# Mutating an antibody Fv against an ArsR-type helix-turn-helix protein

A glutamate on a loop between two helices is the most distinctive residue of the site examined here, on a bacterial HTH arsR-type domain-containing protein. Every structure and binding outcome below was computed, and none was measured.

Target sequence: MKFEKVDEMAMFYKVIGDPTRVKILYTLLEKEHNVSEIADALEMTPSAISHQLSRLKQFRLVKSKRVGKEIYYSLDDDHVLQIFNLTLEHLEHQ

Starting Fv: VH: EVQLVESGGGLVQPGGSLRLSCAASGYTLRGYALHWVRQAPGKGLEWVARVLVRFGEPSYNQKFKGRFTLSVDNSKNTAYLQMNSLRAEDTAVYYCARRFMEWWGQGTLVTVSS VL: DIQMTQSPSSLSASVGDRVTITCRSSQSLKIDPDNYVLHWYQQKPGKAPKLLIYTTSNLQSGVPSRFSGSGSGTDFTLTISSLQPEDFATYFCSQTQDLPYTFGQGTKVEIK

Co-folded model of the target and the binder:
Amino acid sequence: MKFEKVDEMAMFYKVIGDPTRVKILYTLLEKEHNVSEIADALEMTPSAISHQLSRLKQFRLVKSKRVGKEIYYSLDDDHVLQIFNLTLEHLEHQ
Amino acid sequence: EVQLVESGGGLVQPGGSLRLSCAASGYTLRGYALHWVRQAPGKGLEWVARVLVRFGEPSYNQKFKGRFTLSVDNSKNTAYLQMNSLRAEDTAVYYCARRFMEWWGQGTLVTVSS
Amino acid sequence: DIQMTQSPSSLSASVGDRVTITCRSSQSLKIDPDNYVLHWYQQKPGKAPKLLIYTTSNLQSGVPSRFSGSGSGTDFTLTISSLQPEDFATYFCSQTQDLPYTFGQGTKVEIK
Repeated sequence: MKFEKVDEMAMFYKVIGDPTRVKILYTLLEKEHNVSEIADALEMTPSAISHQLSRLKQFRLVKSKRVGKEIYYSLDDDHVLQIFNLTLEHLEHQ
Repeated sequence: EVQLVESGGGLVQPGGSLRLSCAASGYTLRGYALHWVRQAPGKGLEWVARVLVRFGEPSYNQKFKGRFTLSVDNSKNTAYLQMNSLRAEDTAVYYCARRFMEWWGQGTLVTVSS
Repeated sequence: DIQMTQSPSSLSASVGDRVTITCRSSQSLKIDPDNYVLHWYQQKPGKAPKLLIYTTSNLQSGVPSRFSGSGSGTDFTLTISSLQPEDFATYFCSQTQDLPYTFGQGTKVEIK
């Protein structure tokens, strides 16, 4: 059913449509970061950021990899990056 | 070693303007929040403003009615506090501080007097 | 705005004494692992404040273990278990739950 994609799209935008999650995605535009670095940038605790990253990962907006003892996050793919960049470009022309 | 060094304080007449600087070394401002806090002579501490440096997102204590503007120059690793329409009650030592105010500079004195 | 009220405003104590300073918020503070909420600072004359305790009870690196913090809701305490000569200073609490962030008026600890 094509309406399954409608609901998926609505949820995708709802997940992105949170100021904290937008800031997390913005932090990951230039490179991967661990939880502590993201937490420092937003002045939030690592626990709060970890919960947000789990939600973003569930919806395939970010992915993770282990580097030594640390877990690093990045945008899940180039489509996520392109969506974010197009949104920024649109808002900058206002 | 992490250091925050404030400068730009001095004597200014009421209605005047002054720009304070907070130069950071030992870390990169862009990775953290940066705060301005002031203390009038013999008085307590008063939070002025915060910026989430990576996002350029300032928040202000509304008490100052938009007279103060926080900005950052990432290329110089320096934050600024532009203070306009200064009043005698703005006389204070002004500190910059990192993150939830875990680390403080030495402060710079602003005196507003005729 | 959340107002922070400290008690007492000043106290006199001897080296070795147990000192307790209280901080009361005008609204309940939510102490949880997700937020940096309530902190304690030490300030000596002519110096910048120094963080002692963050988020109610966490000891900042390099701070002696004689300092401890506790509390919940609207009532919070800073305790110095055995006062040392270097502890004579003014102490402030602060809240960072809601903007504008606010500080207690301070508690001056003086030598008896």

Binder residues are marked HC (heavy chain) or LC (light chain), and unmarked residues belong to the target. Numbering is sequential along each chain and follows no antibody scheme.

In the starting model, that glutamate, E43, was surrounded by HC A33, HC H35, HC R50 and HC F100. CDR-H2 lay against K23, Y26, T27 and L42, while CDR-L1 reached M44, T45 and A48. Each design was made from, and compared with, the best sequence so far, called the parent sequence.

## Design 1

HC Y32→H + HC R50→K + HC F100→Y altered a ring resting on D40, a salt bridge to E43 and a ring against E43, respectively. With these mutations, predicted affinity fell sharply. No reliable pose emerged, so the cause was unclear, although even conservative changes may have disturbed the fit around E43.

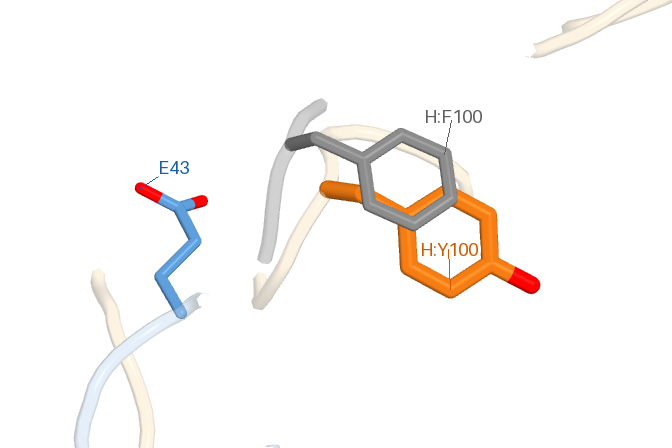
HC F100→Y near E43, overlaid on the parent pose, with the old side chain gray, the new one orange and target residues blue. Each close-up shows one of several predicted models, with close polar atoms joined by dashes; the text goes by what most predictions agree on, which may be fewer bonds.

## Design 2

HC Y32→R + HC A33→V + LC N35→S replaced CDR-H1 residues touching D40 and E43, and an asparagine that grazed T45. Against the parent sequence, the prediction was far worse. The binder could not be placed with confidence. One possibility is that branched valine needed more room than was available beside E43.

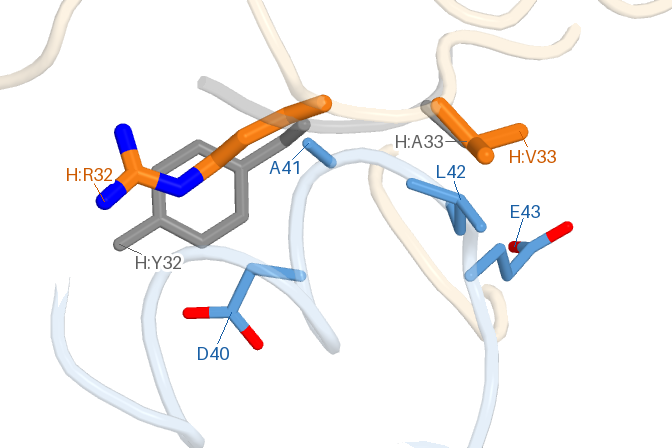
HC Y32→R + HC A33→V overlaid on the parent pose, with D40, A41, L42 and E43.

## Design 3

HC L52→I + HC E57→S changed two CDR-H2 residues, a leucine lying against L42 and a glutamate paired with K23. Modelled target engagement was greatly reduced, and the pose was uncertain. Serine cannot form the salt bridge and isoleucine branches closer to the backbone than leucine, so either could have contributed.

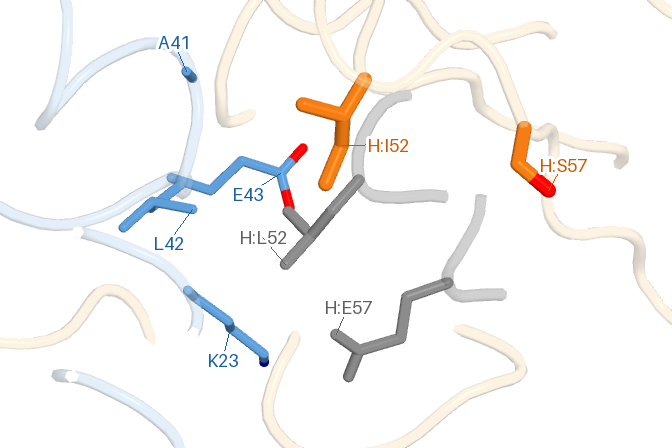
HC L52→I + HC E57→S, with K23, A41, L42 and E43.

## Design 4

HC G31→S + LC P33→E replaced residues that made backbone hydrogen bonds to A41 and T45. The predicted affinity roughly equalled that of the parent sequence, which was retained. Both bonds survived, and HC R54 gained contact with A41. Bonds made through the backbone probably depended little on these side chains.

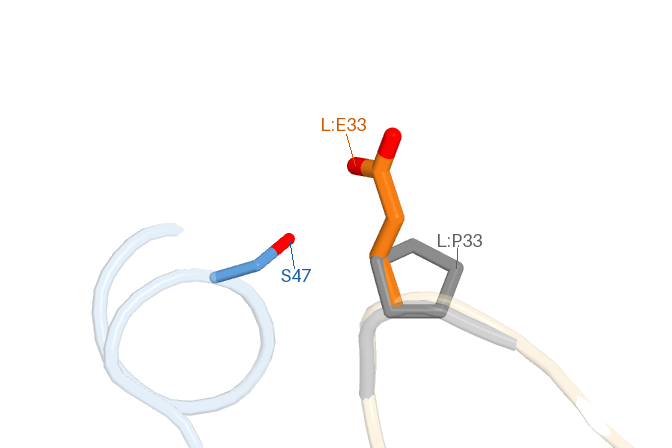
LC P33→E, with S47.

## Design 5

HC G31→K + HC F55→V + LC P33→N changed the same two positions, along with a CDR-H2 ring covering K23, Y26 and L42. So modified, the binder lost predicted affinity.

The valine kept Y26 and L42 but no longer reached K23, and the lysine only brushed D40 and A41, without the backbone bond. The asparagine held its bond to T45 and touched S47, and HC R54 met A41, but HC F100 lost its bond to E43. The smaller hydrophobic surface and missing bonds plausibly outweighed the gains.

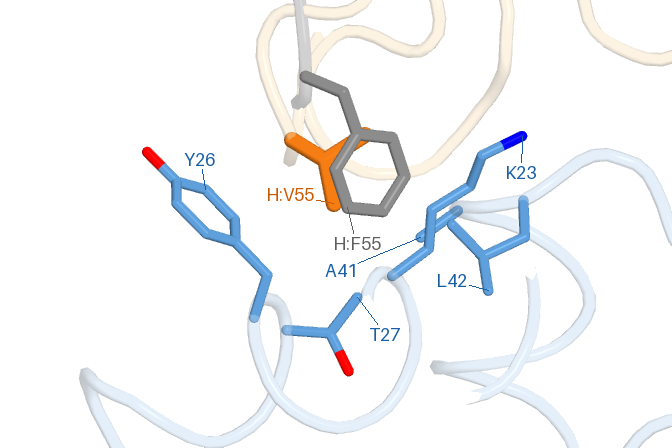
HC F55→V, with K23, Y26, T27, A41 and L42.

## Design 6

HC R54→M + LC I31→D replaced a CDR-H2 arginine that touched T27 and paired with E30, and a CDR-L1 residue with no stable target contact. Relative to the parent sequence the prediction was better, and both mutations were carried forward.

The methionine lay against Y26, T27 and A41, while the aspartate stayed out of steady contact. A flexible nonpolar chain may have suited this helical surface better than an arginine, since salt bridges often yield little when exposed to water. An indirect contribution from the aspartate was not excluded.

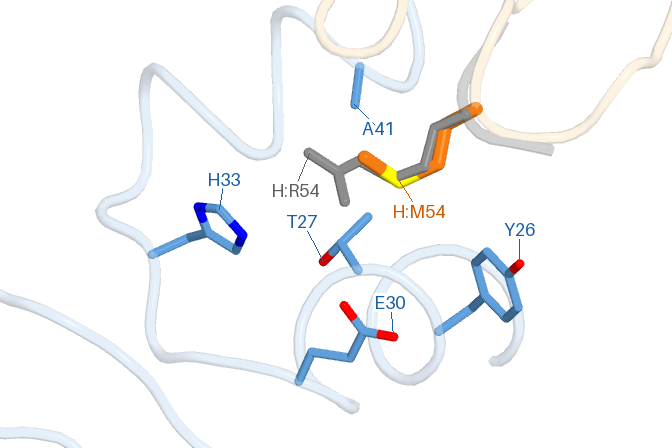
HC R54→M, with target residues Y26, T27, E30, H33 and A41.

## Design 7

HC L29→F + HC R99→V + LC P33→Y changed a noncontacting CDR-H1 residue, the CDR-H3 salt bridge to D40 and the proline bonded to T45. Computed engagement was comparable to that of the parent sequence, which stayed in place.

The valine touched D40 and E43, and the tyrosine met S47, A48 and H51. HC F100 gained packing against E43 and M44, and LC N35 bonded to T45, but LC D34 left A48 and LC Y36 left M44 and T45. Gains and losses apparently cancelled.

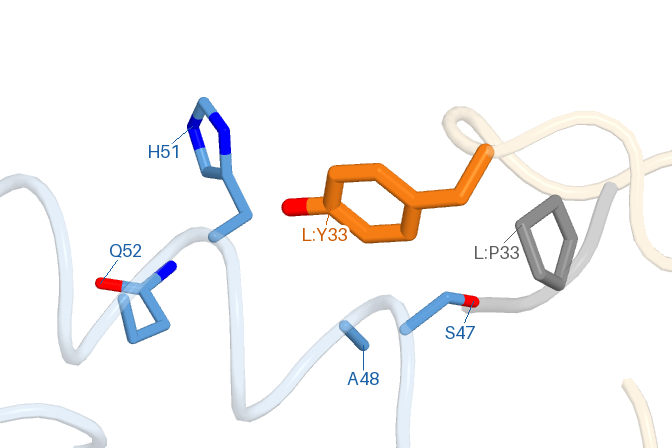
LC P33→Y with S47, A48, H51 and Q52, the parent binder overlaid on the new pose.

## Design 8

HC R99→V + LC P33→Y again replaced the partners of D40 and T45, this time leaving HC L29 intact. The affinity expected of the pair about matched that of the parent sequence, and neither was kept. Contacts shifted much as in design 7, except that the tyrosine hydrogen-bonded to Q52 instead of touching S47. HC L29→F therefore seemed to have mattered little.

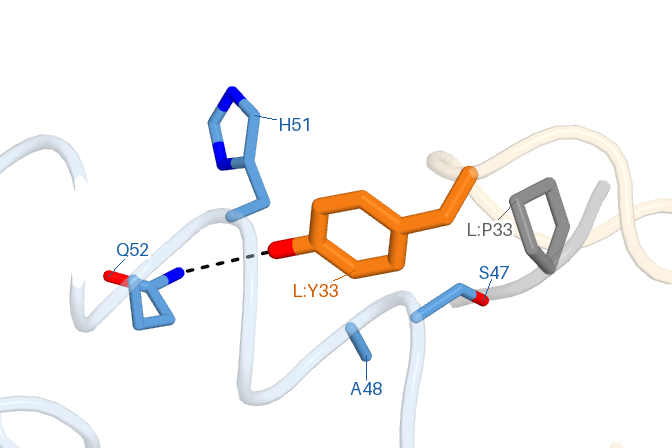
LC P33→Y with S47, A48, H51 and Q52, the parent binder overlaid on the new pose.

## Design 9

HC H35→F + LC P33→H replaced residues hydrogen-bonded to E43 and T45. Through these changes, predicted affinity dropped steeply.

The phenylalanine touched E43 without bonding to it, and the salt bridge from HC R50 disappeared. The new histidine met A48 and H51, and CDR-H3 gained packing, while LC D34 lost A48 and LC Y36 lost M44. Enclosing a carboxylate while removing its polar partners is costly and probably contributed to the loss.

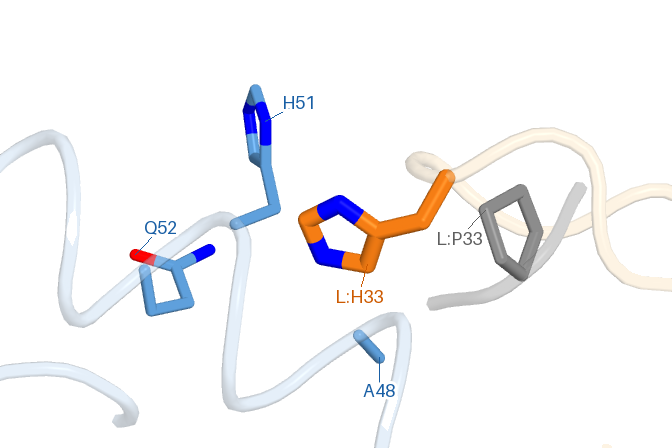
LC P33→H with A48, H51 and Q52, the parent binder overlaid on the new pose.

## Design 10

HC Y32→F + HC F55→G removed the hydroxyl from the ring on D40 and the entire side chain covering K23, Y26, T27 and L42. Set against the parent sequence, the computed result was far worse. No dependable pose was found. Glycine would leave that patch uncovered and loosen the loop, though the lost hydroxyl may also have mattered.

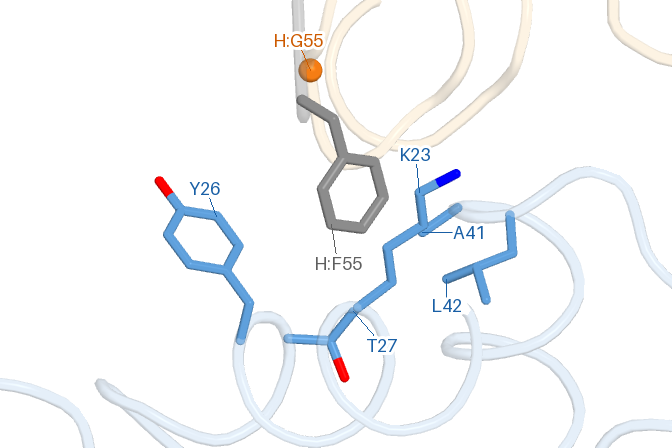
HC F55→G overlaid on the parent pose, with K23, Y26, T27, A41 and L42.

## Design 11

HC P58→I + LC K30→L + LC V37→M changed CDR-H2 and CDR-L1 residues that had no persistent target contact. Predicted engagement improved, and this design became the parent sequence.

Only the methionine reached the target, at T45. HC F55 gained packing against A41, HC R99 against D40 and HC F100 against E43, while LC P33 lost its bond to T45, LC D34 lost A48 and LC Y36 lost M44. The longer side chain or a slight reseating of the loops may have helped, but no single mutation could be credited.

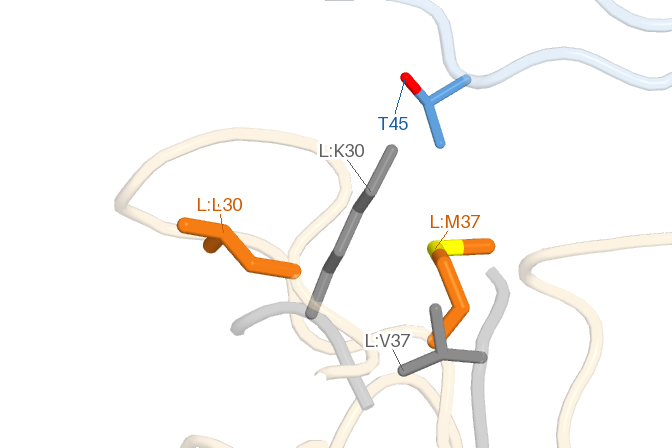
LC V37→M + LC K30→L, with T45.

## Design 12

HC L52→F + HC F55→Q + LC N35→T altered both hydrophobic residues on L42, and an asparagine that now bonded to S47. The modelled affinity trailed far behind that of the parent sequence, and no trustworthy pose resulted. Added bulk at one position and added polarity at the other may have spoiled the fit around L42.

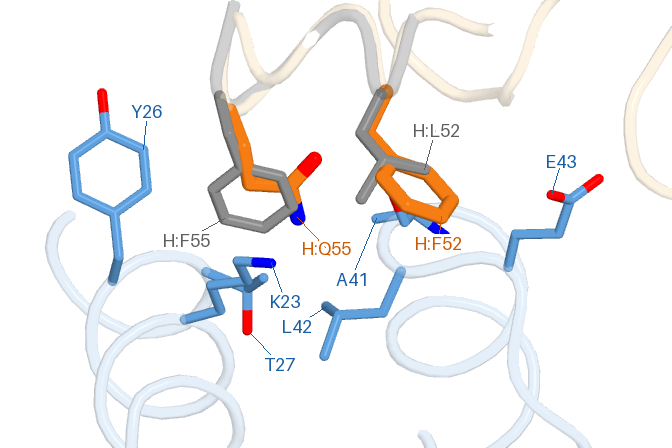
HC F55→Q + HC L52→F overlaid on the parent pose, with K23, Y26, T27, A41, L42 and E43.

## Design 13

HC L52→R + LC Y101→T replaced the leucine on L42 and a CDR-L3 tyrosine hydrogen-bonded to E43. With this pair, expected affinity fell by a wide margin. The arginine touched L42 and bonded to its backbone, but brought a positive charge close to K23. The threonine made no steady contact. Charge repulsion and the loss of an E43 partner were both plausible causes.

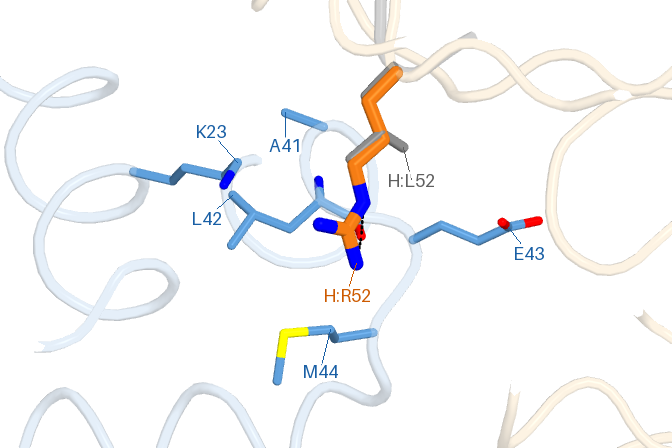
HC L52→R, with K23, A41, L42, E43 and M44.

## Design 14

HC L52→M + LC D32→N + LC Y101→H changed the same partners of L42 and E43, plus a noncontacting CDR-L1 aspartate. Compared with the parent sequence, the prediction was much worse.

The methionine still met L42, but HC F55 lost A41. The histidine scarcely reached E43, and the asparagine only skimmed T45, S47 and A48. As in design 13, a shorter side chain had given up the tyrosine's bond to E43, which suggested that this bond mattered.

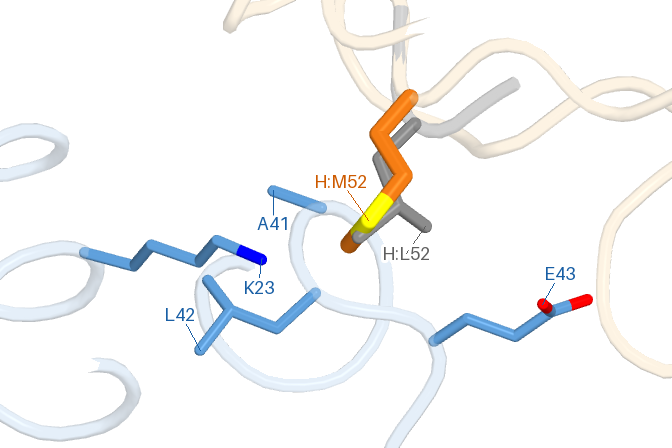
HC L52→M, with K23, A41, L42 and E43.

## Design 15

HC A33→S + HC M54→Y + HC F100→R replaced the alanine beside E43, the methionine on Y26, T27 and A41, and the phenylalanine on E43 and M44. Computed engagement was strongly reduced.

The serine bonded to E43, the tyrosine traded A41 for a bond to E30, and HC R30 paired with E30. However, the new arginine hardly touched E43, losing the backbone bond and the M44 contact, and HC R99 also left E43. The added polar bonds apparently could not repay the lost packing.

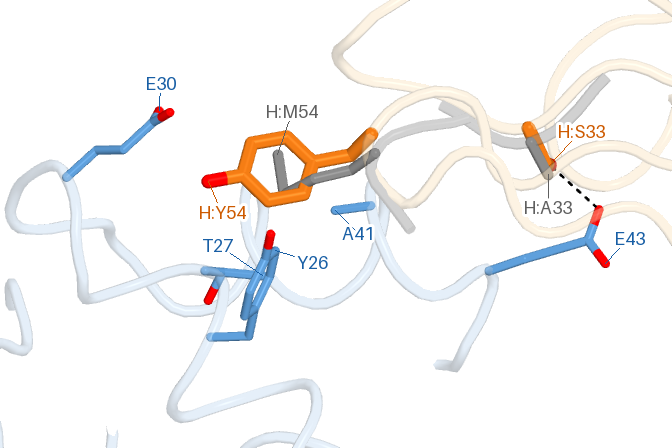
HC M54→Y + HC A33→S, with Y26, T27, E30, A41 and E43.

## Design 16

HC G31→N + HC R99→V + HC M101→L changed the glycine bonded to A41, the arginine that paired with D40 and touched E43, and a noncontacting CDR-H3 residue. The predicted affinity exceeded that of the parent sequence, and all three mutations were kept.

The asparagine preserved the backbone bond, and the valine rested on E43. HC A33 gained a backbone-to-backbone bond with D40, and LC Y101 added packing against E43. A compact valine may have let the loops settle closer. It had brought no net gain in designs 7 and 8, however, so any benefit probably depended on the surrounding sequence.

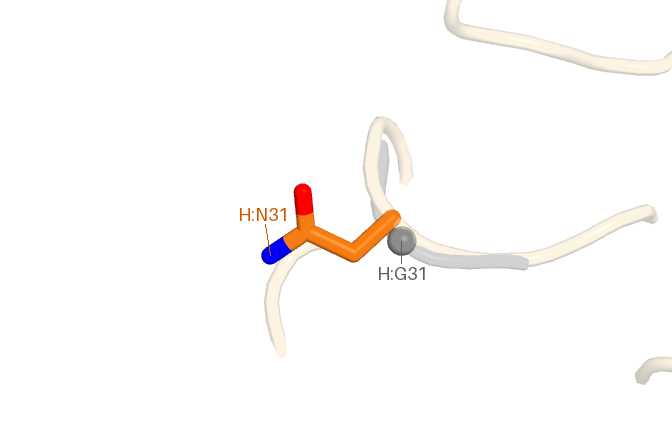
HC G31→N, with no target residue near enough to be drawn.

## Design 17

HC N31→G + LC N35→T restored glycine at the position bonded to A41 and replaced an asparagine that grazed T45 and S47. Predicted affinity held about steady, and the parent sequence was retained. The glycine kept the backbone bond, and the threonine made no lasting contact. Unless the two effects offset each other, HC N31 had contributed little to the gain in design 16.

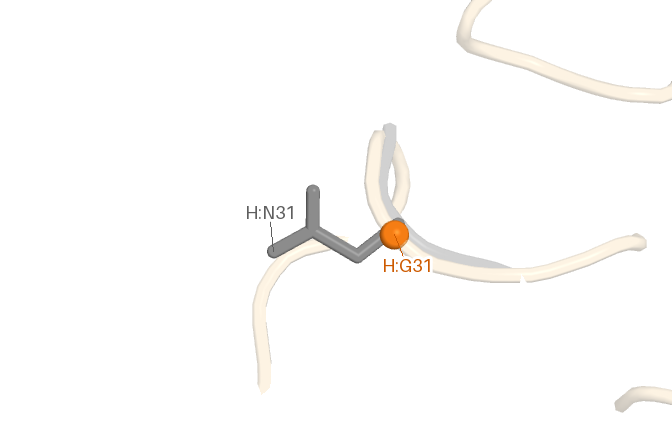
HC N31→G, with no target residue near enough to be drawn.

## The best design and what the predictions favored

Design 16 was the best overall, with a confidently modelled interface and far better predicted binding than the start. It carried HC G31→N + HC R54→M + HC P58→I + HC R99→V + HC M101→L + LC K30→L + LC I31→D + LC V37→M.

Final Fv: VH: EVQLVESGGGLVQPGGSLRLSCAASGYTLRNYALHWVRQAPGKGLEWVARVLVMFGEISYNQKFKGRFTLSVDNSKNTAYLQMNSLRAEDTAVYYCARVFLEWWGQGTLVTVSS VL: DIQMTQSPSSLSASVGDRVTITCRSSQSLLDDPDNYMLHWYQQKPGKAPKLLIYTTSNLQSGVPSRFSGSGSGTDFTLTISSLQPEDFATYFCSQTQDLPYTFGQGTKVEIK

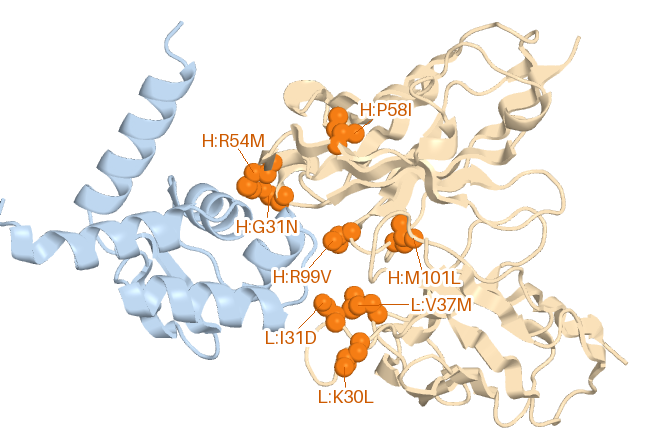
The final complex, with the target pale blue, the binder pale orange and side chains that differ from the start as orange spheres.

Because every design combined mutations, preferences at single positions remain inferences. The predictions favored a close-fitting pocket for E43, with a positive charge at HC R50 and hydrogen bonds from HC H35, LC Y101 and the backbone of HC F100. Small HC A33, compact HC V99 and the HC F100 ring formed its walls.

On the neighbouring helices, they favored nonpolar cover: HC L52 on L42, aromatic HC F55 across K23, Y26, T27, A41 and L42, and flexible HC M54 alongside. The best design also kept acidic HC E57 opposite K23, HC Y32 on D40, backbone bonds from CDR-H1 to D40 and A41, and LC M37 on T45. Salt bridges to E30 and D40 appeared dispensable, and LC P33 could be replaced in some combinations without predicted loss.

The predictions argued against stripping polar partners from E43, shrinking HC F55, replacing HC L52, HC Y32 or HC F100, placing positive charge near K23, and trading close packing for extra polar bonds.